Fitting a Nanobody to a Hydrophobic Surface of a Polyketide Cyclase

A surface built mostly of leucine, phenylalanine, isoleucine and proline offers few polar groups to orient a partner, so a binder must recognize it largely by shape. This is the problem posed by a site on the polyketide cyclase of Mycobacterium aquaticum.

The target sequence is MAKARRSFEGSTRSSASAPQVWDVWTDPPRWPGGIIESASIDREFGVGARITVKGKGGPATASTVTQVESPRLWTGTSSFPGLSMRFEHQIDSVPDGTILTERVIMAGPLAGLAAMFIGPRLATAFVSSTARIAEIAERH

The starting nanobody is QVQLQESGGGLVQPGGSLRLSCAASGTGANLTAMGWYRQAPGKERELVASIFLGIFTNYAESVEGRFTISRDNVKNTLYLQMNSLKPEDTAMYYCRDYLTNSWGQGTQVTVSS

The predicted pose of the binder on its target:
């Protein structure tokens, strides 16, 4: 029996190449702007690194890098009692550029409530965050 | 098992304010997702406000702008600040922990002239 999921996503098309997007998306200190107030990482990007992001109007949130498949995908995971959230950062090459997708997959006893209360907000935020990354990547 | 204890209810005049508290104790008292509910005599229990991860809030339309839900992570305590109270706010108020589906015993709020 397939496990029920709660997932939300947002995407942006970019003229930048996958390696150009990858270099930006794996370099949190370059992200601030738009809805992102600050972003930091506690070590060189890779599995086990901890990334902290503060959006405008909200508290800082943290996740741990748990999967890296350059230049196509990396994931960060945030865990709370009763809820895990896996954030996927996906880059698809297309003719004339790339599509950037940010996706959250929620699991645990509170996943249904999380989907209802914060899921749509995250989907909206992902459109803005992928657009920001694309903007930075397109500059070079 | 999480135990929840509400306090701060009472009698208040229309336009007044009260602050309800809900102290959480016991195994699993982590407050990832919590809510305030109320039940007036002869009516169904209804959601008043909820808070998720200590920061994502949701309010019933009838209380939005007047009530504020918040959480103290250190004290494991949920709050409901109730301002501009109306007779329609008269009810027994309950807190709920969604993870364990636990409820408190309630605290009475009465708004009358």

All structures and binding outcomes here are computed rather than measured. Residues are numbered sequentially along each chain, not by an antibody scheme.

At the start, the nanobody's CDR2 loop sets F52 against target L83, L113, A114, F117 and I118. Its L53, I55 and F56 meet target F80, P59 and I118 respectively, and its T57 backbone hydrogen-bonds to target R121. CDR1 and CDR3 lie around target P81, L110 and L113. Each round mutates the current lead, the best nanobody so far.

Round 1 combines T32E, A33L and F52L, and with these in place the nanobody is predicted to bind far more loosely. Originally T32 hydrogen-bonds to the backbone of target P81, T32 and A33 touch target L110, and F52 rests on the target's helix. The variant cannot be placed reliably. Charge beside nonpolar groups, crowding or the missing ring could each be responsible, and the starting design remains the lead.

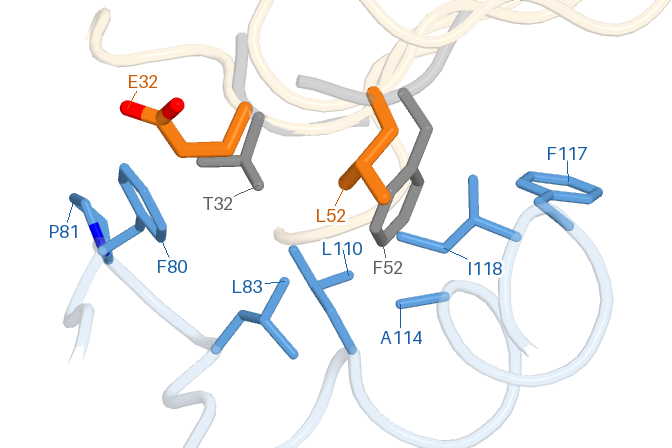
F52L and T32E near target P81, L110 and F117, with old side chains gray, new ones orange and target residues blue. Throughout, dashed lines are the polar contacts of just the one model drawn; the text follows the consensus of the predictions, so the two can differ.

Round 2 introduces N30R, T32L and N58H; predicted affinity rises. L32 gives up threonine's hydrogen bond but keeps contact with target L110. R30 only grazes target P81, where asparagine packed, and position 58 trades a faint contact with target F117 for one with R121. Elsewhere, I55 gains target F80, while L99 draws back from target G82, P109 and L110. Leucine plausibly suits its oily surroundings, although this round cannot apportion credit. All three mutations are carried forward.

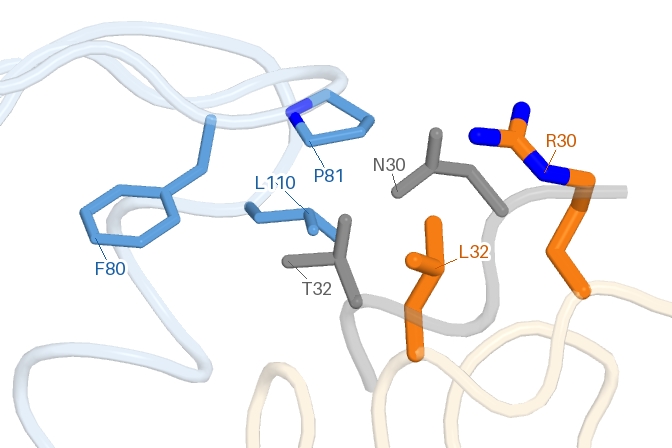
T32L and N30R beside target F80, P81 and L110.

Round 3 concerns S50T, T57K and Y98H, and modelled binding worsens greatly. Position 50 still meets target F117, but K57 loses the backbone hydrogen bond to target R121, and position 98 moves from target F117 to L113. The whole nanobody shifts, bringing L99 onto target L110 and pulling L53 and I55 off target F80. The loosened CDR2 grip may explain the loss, and the lead stands.

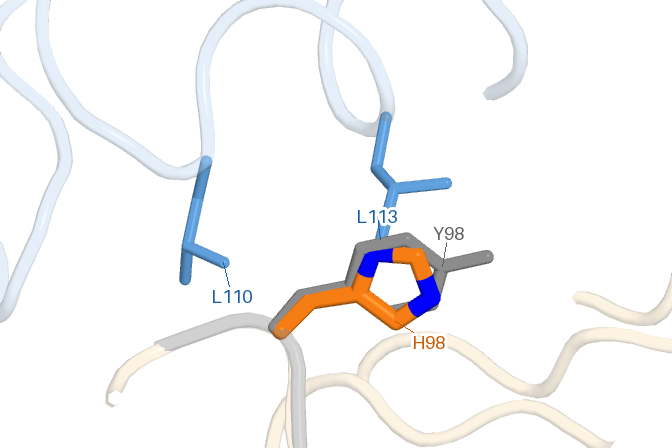
Y98H near target L110 and L113, with the old binder laid onto the new pose.

In round 4, the combination of L32F, S50D and F56L is predicted to be strongly affinity-lowering. In the lead, L32 touches target L110, S50 touches target F117, and F56 spans target T61, F80 and I118. No dependable complex emerges for the variant, which is dropped. A carboxylate beside phenylalanine may be costly, but either size change could also contribute.

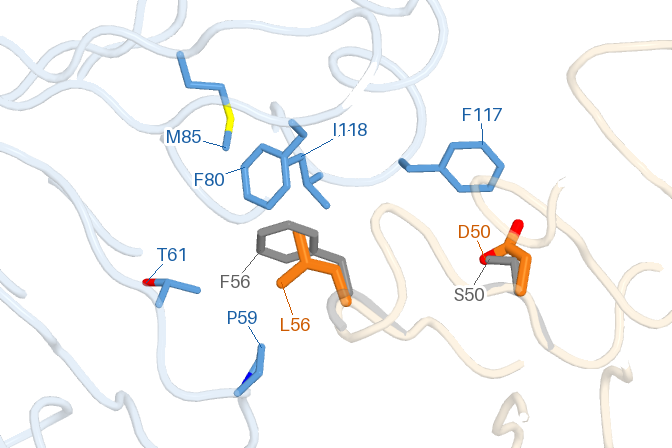
F56L and S50D near target T61, F80, F117 and I118, with the variant laid onto the earlier pose.

With L32K alone, in round 5, the nanobody is expected to bind far more loosely. Leucine lies against target L110, whereas the lysine variant finds no convincing placement and is discarded. Its charged amine would probably have to shed water with no partner to compensate.

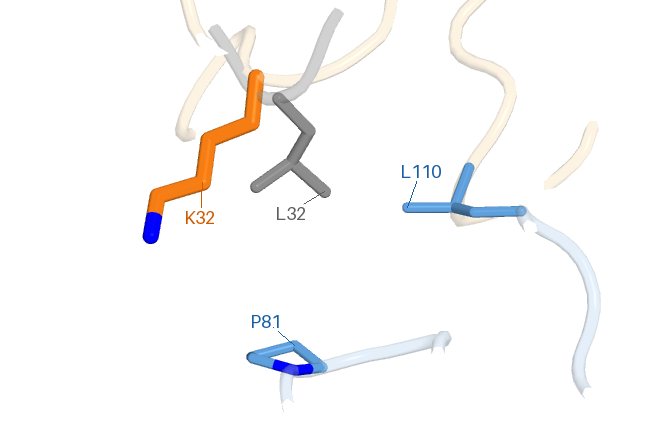
L32K beside target P81 and L110.

Round 6 makes L99V in CDR3; computed affinity increases. Leucine only brushes target L110, and valine brushes both L110 and L113. Such light contacts do not explain the gain, though a shorter, branched side chain might settle the loop. V99 joins the current lead.

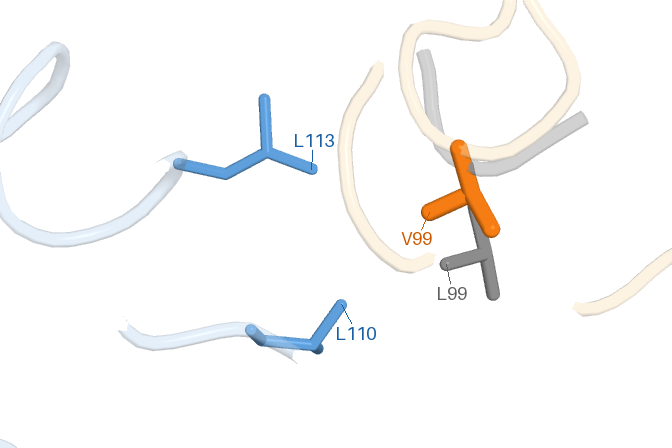
L99V beside target L110 and L113.

Round 7 examines S50W, I55V and T57D, and predicted binding holds about level. Each position keeps its partner: W50 meets target F117, V55 meets target P59, and D57 bonds to target R121. Because that bond uses the binder's backbone, it can survive a change of side chain. Binder A33 loses contact with target F117, and the lead is unchanged.

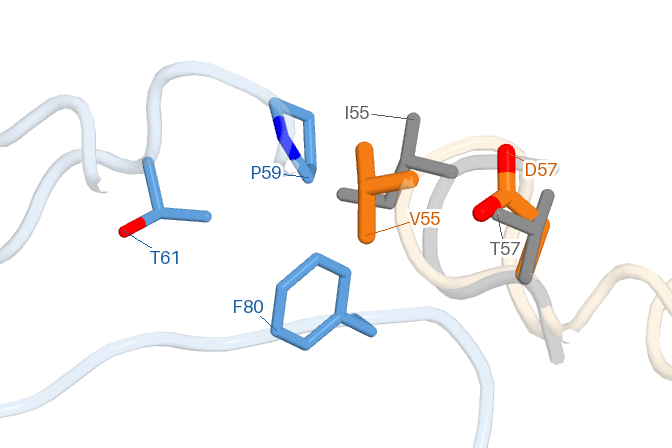
I55V and T57D, with target P59, T61 and F80.

The reversion L32T in round 8 is computed to be affinity-lowering. In the current lead, L32 reaches both target P81 and L110; threonine keeps only L110 and does not recover its original hydrogen bond. This isolated comparison suggests that leucine's larger nonpolar surface is useful here, and L32 stays.

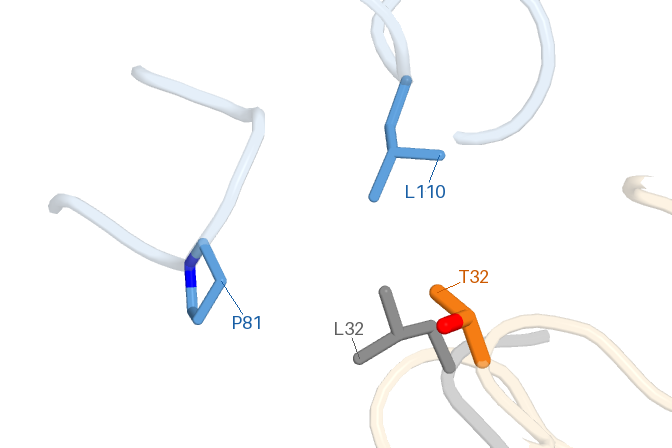
L32T beside target P81 and L110.

Once L53P is made in round 9, the modelled nanobody binds far more weakly. Leucine rests against target F80, while the proline variant has no trustworthy pose. Proline shortens the side chain's reach, removes a backbone NH and restricts the loop, so packing and CDR2 shape may both suffer. L53 is kept.

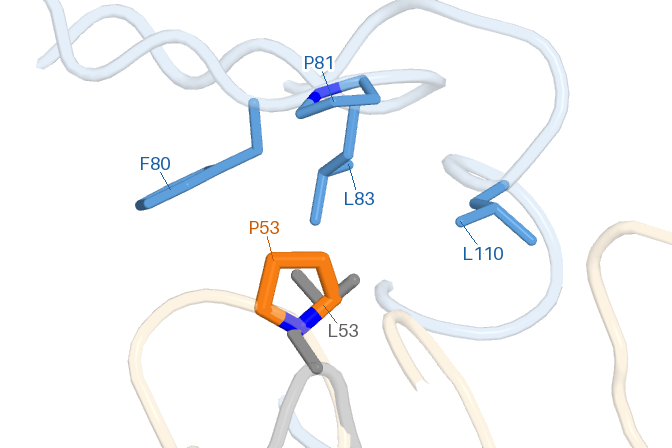
L53P near target F80, P81, L83 and L110.

Round 10 brings together L32T, Y98L and V99L; predicted affinity falls steeply. The lead's Y98 covers target L113, M116 and F117, but the variant's contacts cannot be assigned. The changes at 32 and 99 each restore a residue that fares worse in a single comparison, so losing the ring at 98 need not be the cause. None is retained.

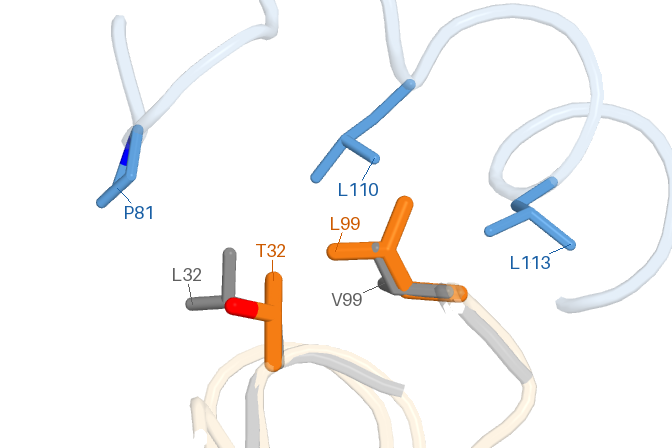
V99L and L32T near target P81, L110 and L113, with the variant laid onto the earlier pose.

Round 11 isolates F56L, and computed binding worsens sharply. The phenyl ring bridges target P59, T61 and I118, and with leucine no reliable complex is found. Leucine is also hydrophobic, so the ring's reach and flat shape appear to matter. This mutation might alone have been enough to spoil round 4, and F56 remains.

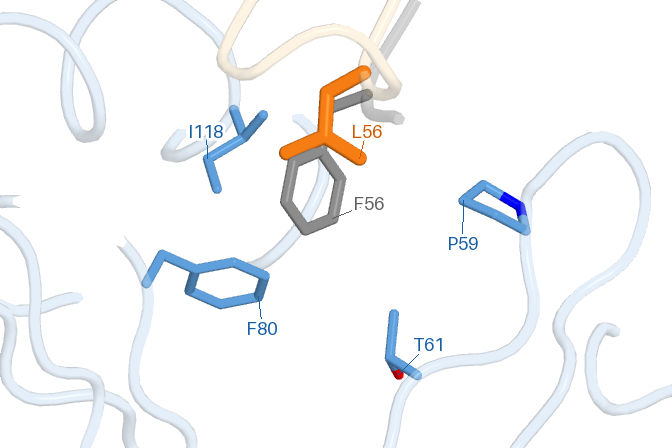
F56L among target P59, T61, F80 and I118.

In round 12, Y98H is predicted to be roughly affinity-preserving. Histidine loses tyrosine's contact with target M116 but keeps L113 and F117, suggesting that a smaller ring suffices. Y98H by itself is therefore an unlikely explanation for round 3. With no gain, the lead does not change.

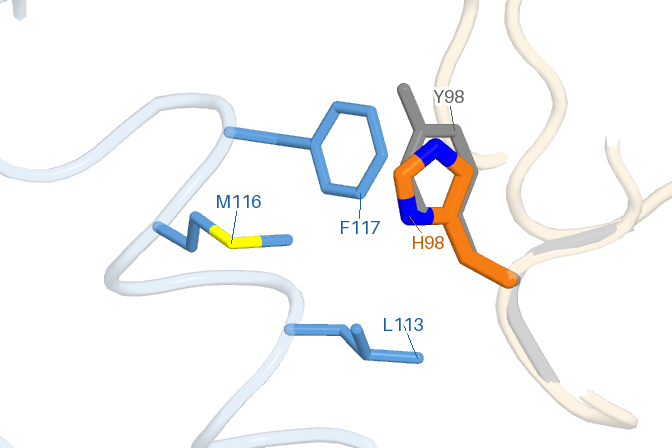
Y98H against target L113, M116 and F117.

With L32E, I55K and Y98D installed in round 13, the nanobody is expected to bind much more loosely. Charges replace side chains lying on target P81 and L110, on target P59, and on the target's helix, respectively. The variant has no credible placement, consistent with the cost of burying unpaired charges, and is set aside.

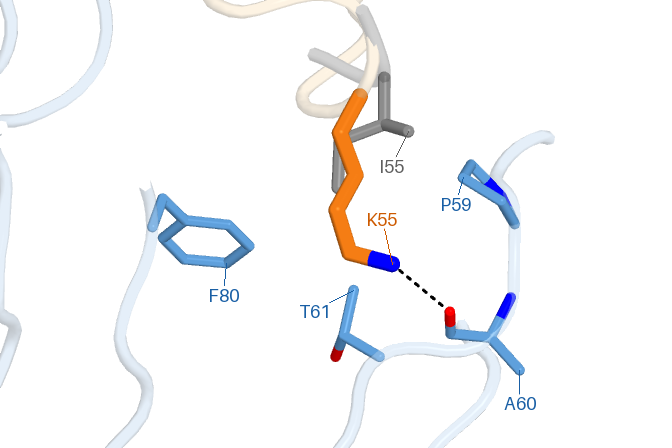
I55K near target P59, A60, T61 and F80.

Round 14 makes L32D, F52L and I55L; modelled affinity drops far below that of the lead, which stands. The new contacts cannot be established. Aspartate would bring charge toward target P81 and L110, and leucine may not fill the space F52 occupies between target L83 and the helix. The effect of reshaping I55 beside target P59 cannot be separated from these.

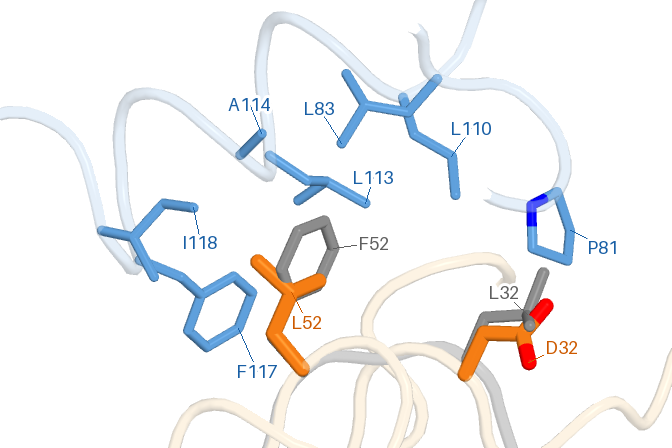
F52L and L32D near target P81, L83, L110 and F117, with the variant laid onto the earlier pose.

Round 15 turns to T100S, and predicted binding is essentially unchanged. Neither residue makes a lasting contact with the target, so the lost methyl group presumably matters little. The lead keeps T100.

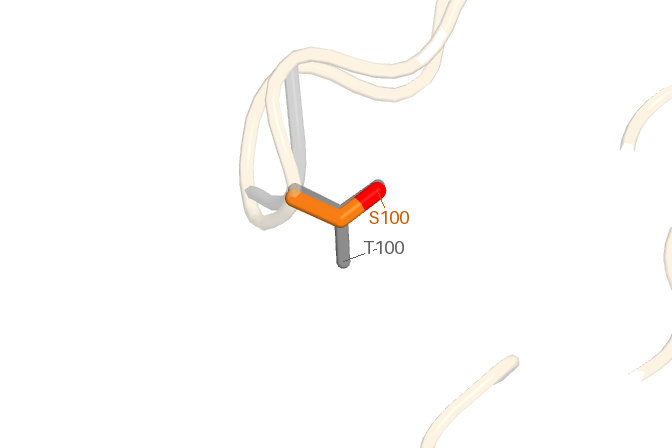
T100S, with no target residue close enough to be drawn.

F52Y, in round 16, is computed to be severely affinity-lowering. Phenylalanine nestles among target L83, L110, L113, A114 and F117, and adding a hydroxyl leaves no well-defined complex. This nonpolar niche probably lacks either room or a hydrogen-bond partner for the oxygen. F52 is retained.

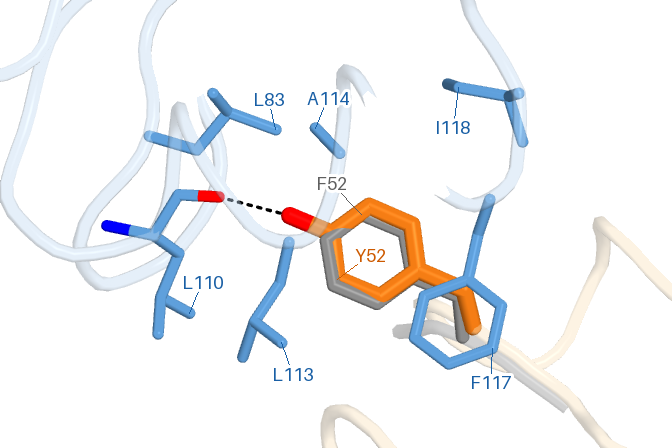
F52Y among target L83, L110, L113, A114, F117 and I118.

When S50W, I51L and Y98H are combined in round 17, the nanobody is predicted to bind more tightly. Serine touches only target F117, whereas tryptophan extends to I118 as well. Position 51 makes no steady target contact before or after, H98 keeps target L113 and F117 without M116, and A33 loses target F117. The broad indole is a tempting explanation, but W50 also appears in the neutral round 7, so the gain belongs to the combination. All three enter the lead.

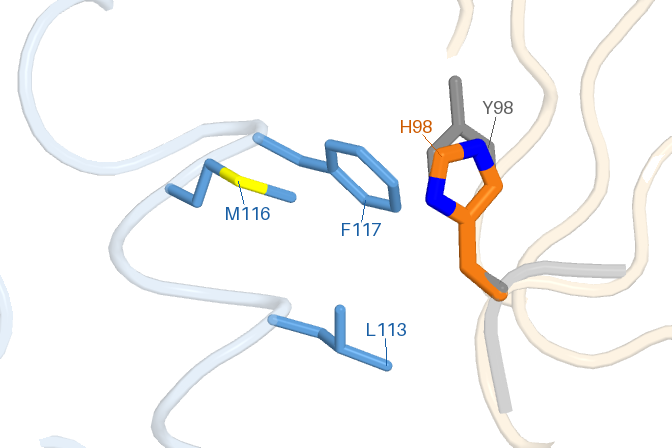
Y98H beside target L113, M116 and F117.

Round 18 introduces F52Y, I55L and T57R; computed affinity decreases greatly. In the lead, F52 sits against the target's helix, I55 touches target P59 and F80, and T57 bonds to target R121. The variant cannot be positioned with confidence and is rejected. F52Y may suffice, as in round 16, though arginine near target R121 could add repulsion.

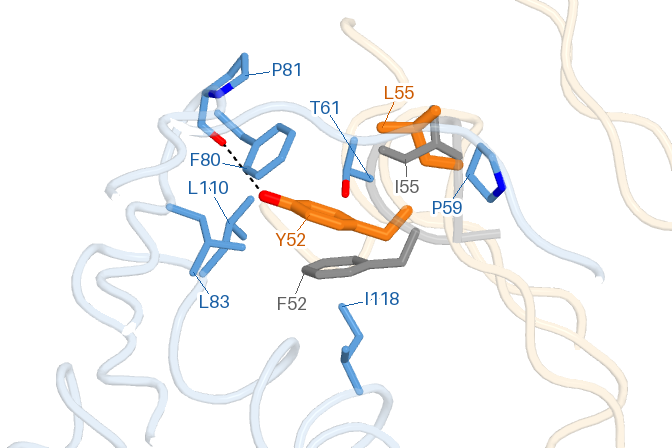
F52Y and I55L near target P59, F80, L83 and I118.

The best design overall comes from round 17 and carries N30R, T32L, S50W, I51L, N58H, Y98H and L99V. It has a confidently modelled interface and is predicted to bind far better than the start.

Its sequence is QVQLQESGGGLVQPGGSLRLSCAASGTGARLLAMGWYRQAPGKERELVAWLFLGIFTHYAESVEGRFTISRDNVKNTLYLQMNSLKPEDTAMYYCRDHVTNSWGQGTQVTVSS

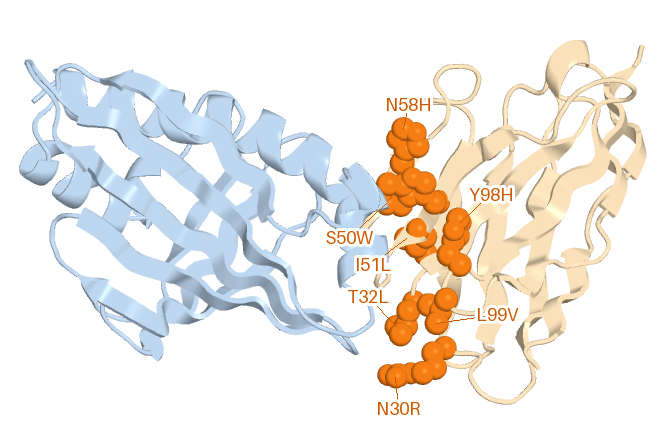
The final complex, with the target pale blue, the binder pale orange and side chains that differ from the start as orange spheres.

The predictions favor a closely fitted hydrophobic face centered on CDR2. They call for phenylalanine at binder position 52, against target L83 and the helix, and at 56, across target P59, T61, F80 and I118. Leucine suits position 53 on target F80 and position 32 on target P81 and L110. Around these, an aliphatic residue at 55 covers target P59, and the backbone at 57 bonds to target R121.

There is more latitude at the edges, where position 50 accepts serine or tryptophan, 98 accepts tyrosine or histidine, and 99 does better with valine than leucine. The changes to avoid are charge at 32, a hydroxyl on the ring at 52, proline at 53 and leucine in place of the ring at 56. In the modelled core, a side chain needs to match the target in shape as well as in hydrophobicity.